# Shaping a minibinder against an isochorismatase

Let's begin with one isoleucine. It sits in a helix of our target, an isochorismatase from Oscillospiraceae, and three helices of our 67-residue binder converge on it.

Here is the target: MPDHNALLVIELQNDFLWEQRKEKFPYPTEALIQAVNAEIDARSADGWDVIYIAQIFPDTPSNHIIFDFCIEGTEGAKLYSGLHVASELYFEKNVADTFLAKDFAAFMEQQGYSHIELCGTDEAGSIAATAKGALKTGAAVSIRKNCVASRFPANKLAPIRYELKTLGVQYV

And here is the starting binder: MSLLERFLRLSRRGRELLIEIGEMQARAEEEEIDPVVSAIEIIRTLEERGLEEEFDSFFEEERRRRR

The two are predicted to dock like this:
């Protein structure tokens, strides 16, 4: 069995996790970061690559007014300060499915991971899209339930989780 | 200049897209679309329709006012 495995840490950026952002992004920052940090530490100790993925939008007047989050060069776009940093593997994206980002896709193809685990936000957004992308690589794909968060209510999450499980994603 | 007057100075295509963007934002606020996914689509649509420069000019004054 190949032991080349990756933990993808997705969109754990200040703009999603700061207290002042809770009206728009009501993620449970303390609990989520505590769980993710434990997972980062455990997977790093097991020799997994820990890969950080950030959503980054261009710094334009329109982007600042229309949505004003994850803007290139802002403090809000940076990884959350309480997040453990176990590697220098860092990729930026402007797509939901991270595997559509050319640099990331090329890196993942070169590495040939046999198991890809996802954590971060949003379970219904980039997490779900990236999990589907990861399945296409032929890797085993898992999501650690306490290491993802969503702003969607349970009734909207249920069909998304069902689809992912049907496609072969393991919720652990 | 009032927001209505500025809106009417946009091209017809610009006005139509601004309305569409407002609808997309409302859906994201009602938890129908993830805000990140919505933002990705807005940027792609601006690029596809060639309206980036017009919208940047339109919003540049508002960005300065918010400082």

That isoleucine is the target's I66, met by the binder's I21, Q25, I42 and F59. Nearby, the binder's third helix lies against the target's F57, F67 and F69, while its fourth follows target residues P61 to I65.

Every structure and change in binding comes from computer prediction, with nothing measured at the bench. Each mutant carries substitutions in the binder and is compared with the template, the best design so far.

## 1. Positions 31, 39, 63 and 66

Our first mutant, E31->A, A39->N, R63->K and R66->E, is predicted to underperform the template. On the target, position 31 loses its backbone hydrogen bond to K156, 39 leaves F57, and 66 leaves I65. Lysine keeps neither arginine's salt bridge to the target's D59 nor its hold on P61, H64 and I65. A new salt bridge from binder E29 to target R151 apparently cannot compensate.

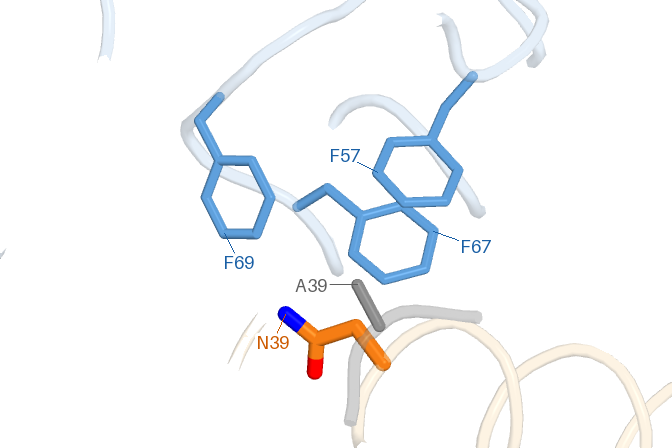
A39->N beside target F57, F67 and F69, with the old side chain gray, the new one orange and target residues blue. Each close-up shows one of several predicted models, with close polar atoms joined by dashes; some don't hold up in repeat predictions, and the text doesn't count them.

## 2. Positions 28 and 62

Together, A28->E and E62->L strongly disfavor predicted binding. A28's backbone was hydrogen-bonded to target R151, and E62 rested on target I65. The mutant cannot be placed reliably, so the cause stays open.

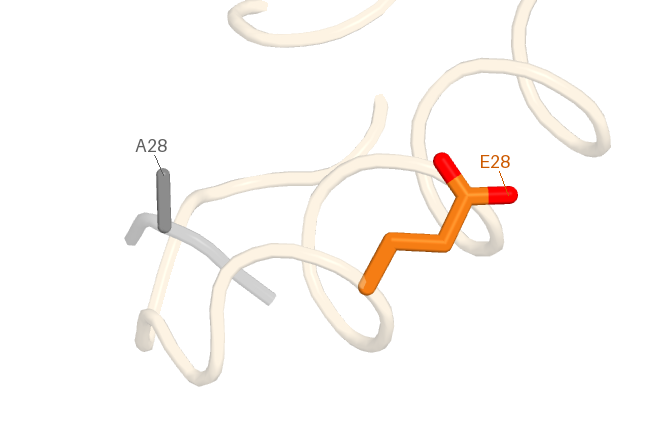
A28->E laid onto the template's pose, with no target residue near enough to draw.

## 3. Positions 25 and 29

With Q25->R and E29->D, binding is expected to stay level, so we keep the template. Arginine preserves glutamine's hydrogen bond to the backbone of target I66, as another long donor can. The shorter aspartate gives up only a marginal contact with target R151.

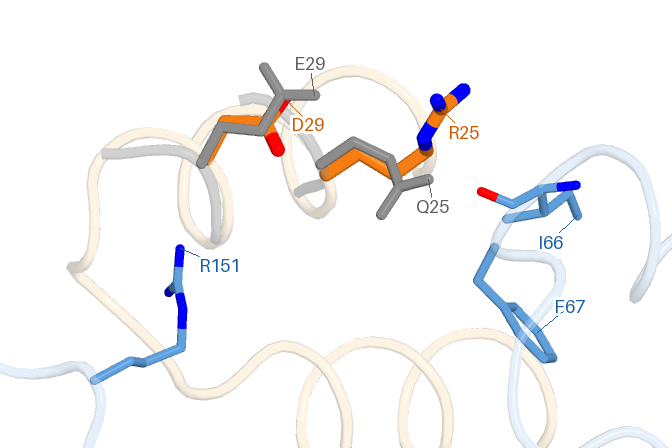
Q25->R and E29->D with target I66, F67 and R151.

## 4. Positions 30 and 39

The E30->D, A39->P mutant is modelled as a far worse binder, with no dependable placement. E30 only grazed target K156, whereas A39 nestled against target F57 and F67. Proline lacks the backbone hydrogen a helix needs, so I suspect it distorts helix 3.

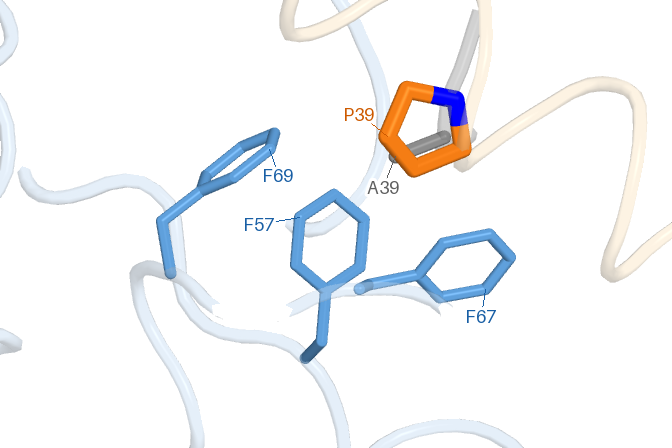
A39->P near target F57, F67 and F69.

## 5. Positions 30, 31, 35 and 55

E30->A, E31->W, P35->L and F55->T are expected to lower affinity sharply, and the binder finds no convincing position. P35 had fitted against target F25, F69 and R151, while the other three lay by target K156 or S62. Proline suits the start of a helix, so losing it may matter.

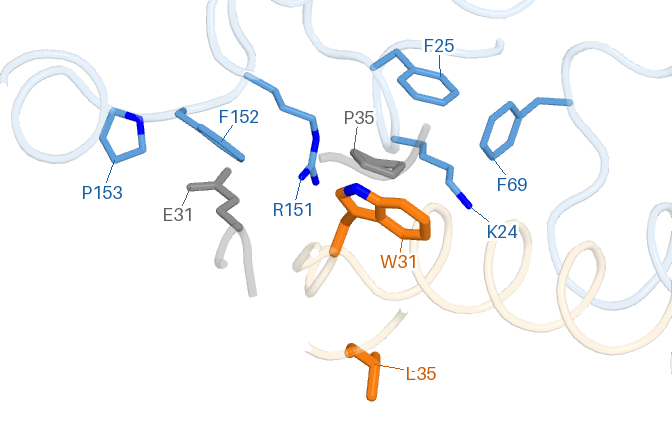
P35->L and E31->W laid onto the template's pose, near target F25, F69, R151 and F152.

## 6. Positions 35 and 55

Here is the binder carrying P35->R and F55->L, predicted to fall far below the template. Its placement is again uncertain. F55 had a backbone hydrogen bond to target S62. Arginine at 35 would bring bulk and positive charge beside target R151, plausibly a poor match.

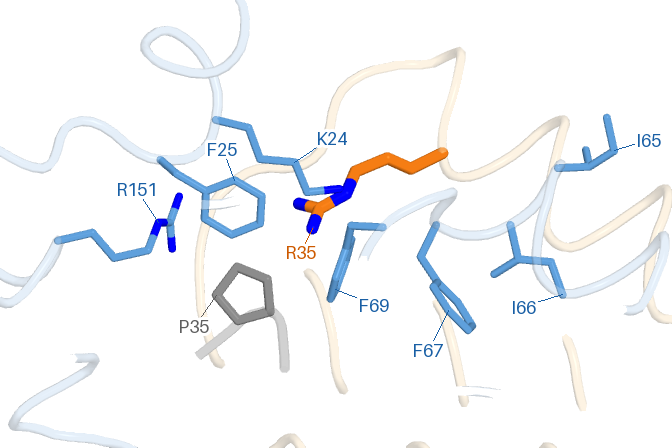
P35->R laid onto the template's pose, near target K24, F25, F69 and R151.

## 7. Positions 55 and 56

F55->L with D56->N has a neutral influence on computed binding, and the template stays. Leucine only brushes target S62, but asparagine, shaped like aspartate, still hydrogen-bonds to that serine. Since leucine is tolerated here, P35->R probably caused the previous drop.

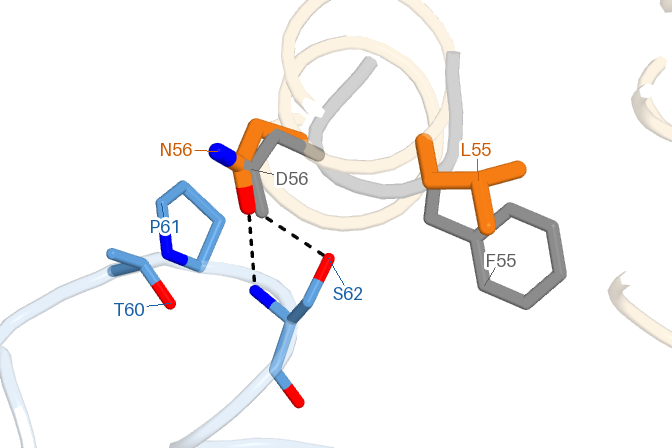
D56->N and F55->L with target T60, P61 and S62.

## 8. Positions 34, 56, 60 and 62

Once we make D34->Y, D56->T, E60->I and E62->V, binding is expected to fall steeply, with no trustworthy arrangement. D34 lay against target G125 and F152, near the like-charged D122; the others met target P61, S62 or I65. Tyrosine may be too large, or three beta-branched residues may unsettle helix 4.

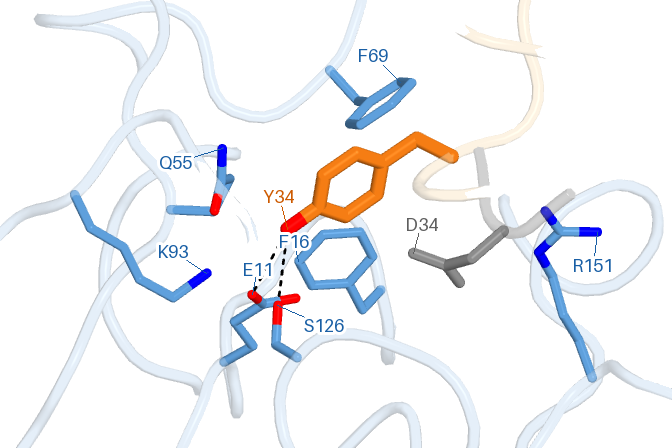
D34->Y among target E11, F16, Q55, F69 and R151.

## 9. Positions 32, 56 and 63

The E32->M, D56->N, R63->Y mutant is a better predicted binder and becomes the template. Where glutamate skimmed target K156, methionine lies along F152, P153 and K156. Tyrosine covers target P61, H64 and I65, though the salt bridge to D59 goes. N56 retains aspartate's contacts, so the nonpolar surface at 32 or 63 is the likelier source.

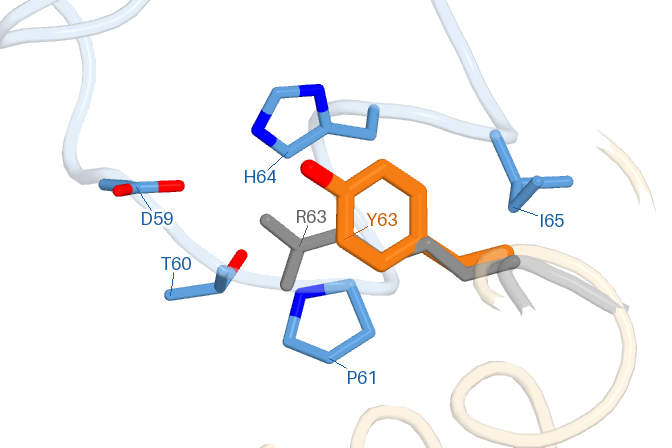
R63->Y with target D59, P61, H64 and I65.

## 10. Positions 36, 40 and 60

V36->I, I40->S and E60->L are expected to leave affinity intact, and we do not adopt them. Position 36 trades target E11 and F16 for V95 and A96, which I40 had covered. Serine instead hydrogen-bonds to the backbone of target N94, so these neighbors may compensate for each other. Position 60 still just grazes target P61.

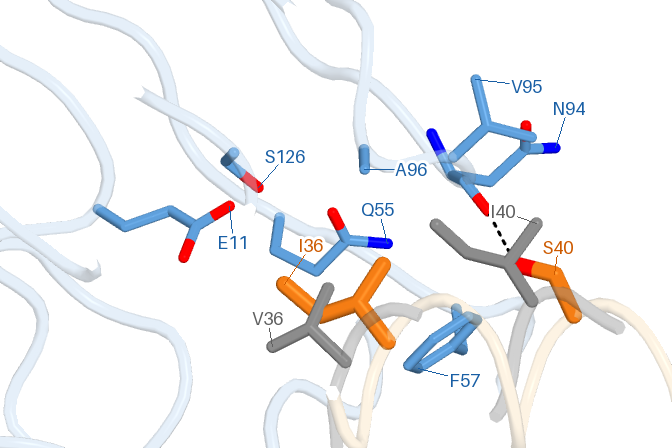
V36->I and I40->S with target Q55, F57, N94, V95 and A96.

## 11. Positions 10, 32, 55 and 63

Now take L10->M, M32->E, F55->I and Y63->L, predicted to underperform the template. Glutamate gains a salt bridge to target K156 but abandons F152 and P153. Leucine loses the ring's contacts with target P61, H64 and I65. I55 touches target S62 without the backbone hydrogen bond, and position 10 makes no lasting contact. Lost nonpolar coverage may outweigh the new charge pair.

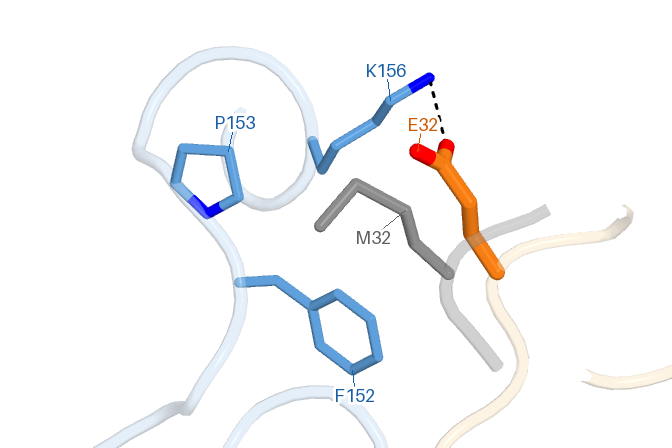
M32->E with target F152, P153 and K156.

## 12. Positions 3 and 55

L3->V and F55->M together favor modelled binding, giving us a new template. Position 3, in helix 1, has no steady contact before or after, and methionine keeps the backbone hydrogen bond to target S62. These contacts do not explain the gain.

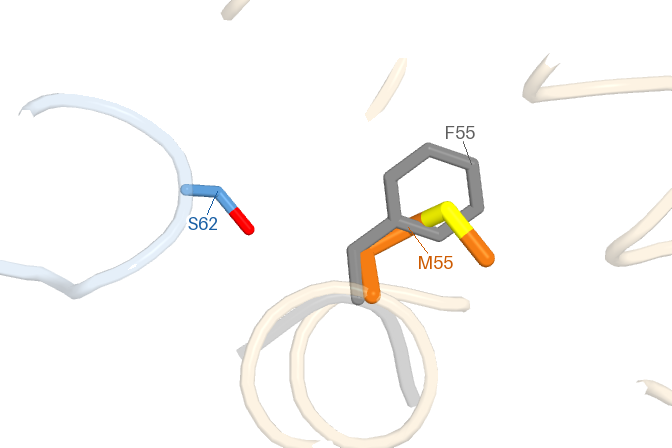
F55->M beside target S62.

## 13. Positions 36, 55, 56 and 63

With V36->L, M55->A, N56->D and Y63->F, binding is expected to decrease greatly. Leucine keeps target Q55 but loses E11, F16 and F69, and binder M32 slips off target F152 and K156. Positions 55 and 56 keep their contacts, while phenylalanine lacks tyrosine's hydrogen bond to target H64. Leucine's shape may fit poorly, though it is not tested alone.

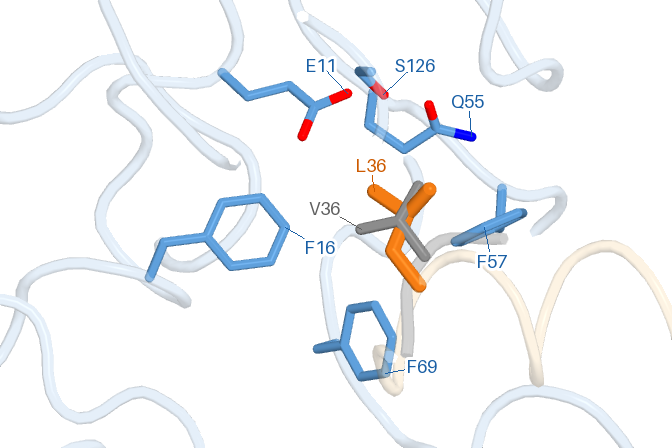
V36->L with target E11, F16, Q55 and F69.

## 14. Positions 41, 42, 46 and 63

The E41->A, I42->F, L46->I, Y63->W mutant is computed to bind better and takes over as template. F42 stays on target I66, I46 now brushes it, and position 41 remains out of contact. Tryptophan covers target P61, H64 and I65 without the hydrogen bond to H64, and binder A39 gains target F69. Larger rings may fit these surfaces more fully.

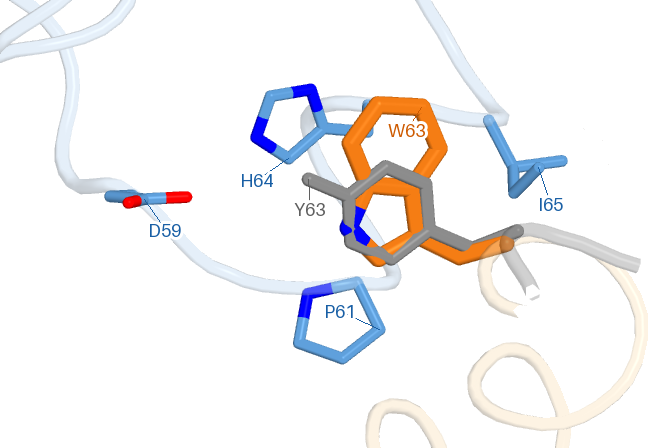
Y63->W with target D59, P61, H64 and I65.

## 15. Positions 42, 55, 60 and 63

F42->I, M55->I, E60->A and W63->Y are expected to lower affinity. Positions 42 and 60 still touch target I66 and P61, and tyrosine regains the hydrogen bond to target H64. But I55 loses the backbone bond to target S62, and binder A39 leaves target F69. This fits a preference for larger rings, although position 55 could also be responsible.

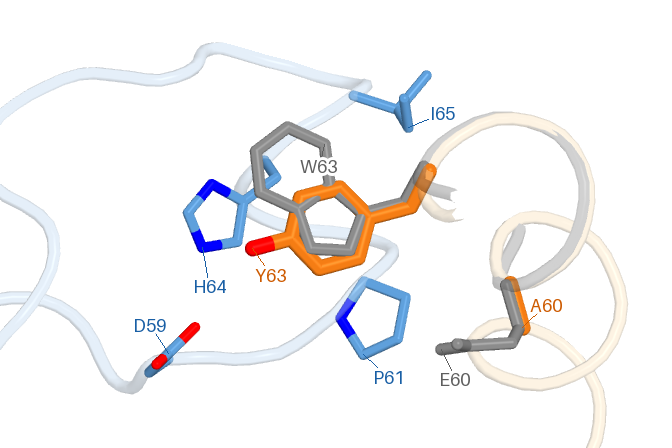
W63->Y and E60->A with target D59, P61, H64 and I65.

## 16. Positions 35, 36, 43 and 60

This binder carries P35->G, V36->N, I43->N and E60->L, and is predicted to trail the template badly, with no reliable docking. P35, V36 and I43 had met the target's F16, F25, F57, F67 and F69, a surface that glycine and polar asparagines would probably cover poorly. E60 touched target P61, and leucine there appeared in the neutral mutant 10.

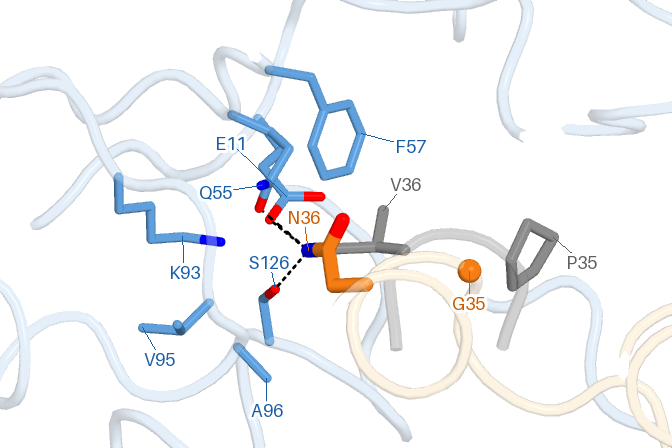
V36->N and P35->G near target E11, Q55, F57, V95 and A96.

## What this target wants

The best design is mutant 14, which includes the substitutions of mutants 9 and 12: MSVLERFLRLSRRGRELLIEIGEMQARAEEEMIDPVVSAIAFIRTIEERGLEEEMNSFFEEEWRRRR

Its interface is modelled with confidence, and its predicted binding is far better than the starting binder's.

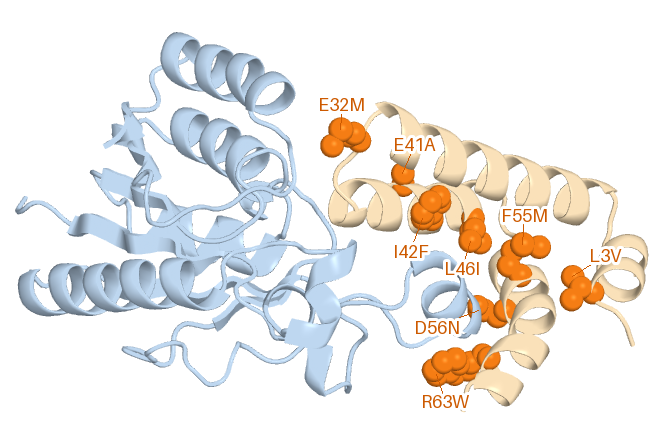
The final complex, with the target pale blue, the binder pale orange and side chains that differ from the start as orange spheres.

The predictions favor a nonpolar helix 3 against the target's phenylalanines: proline at 35, valine at 36, alanine at 39 and isoleucine at 43. Position 40 can be isoleucine, or serine when paired with I36. Around target I66, they favor binder I21, F42 and F59, plus a long hydrogen-bond donor at 25.

Along helix 4, they favor methionine at 55, asparagine or aspartate at 56 to bond with target S62, and tryptophan at 63 over target P61, H64 and I65. In the binder's loop, they prefer methionine at 32, by target P153.

They argue against replacing binder P35, putting leucine or asparagine at 36, proline or asparagine at 39, and lysine or leucine at 63. Because substitutions always come in groups, each of these preferences remains an inference.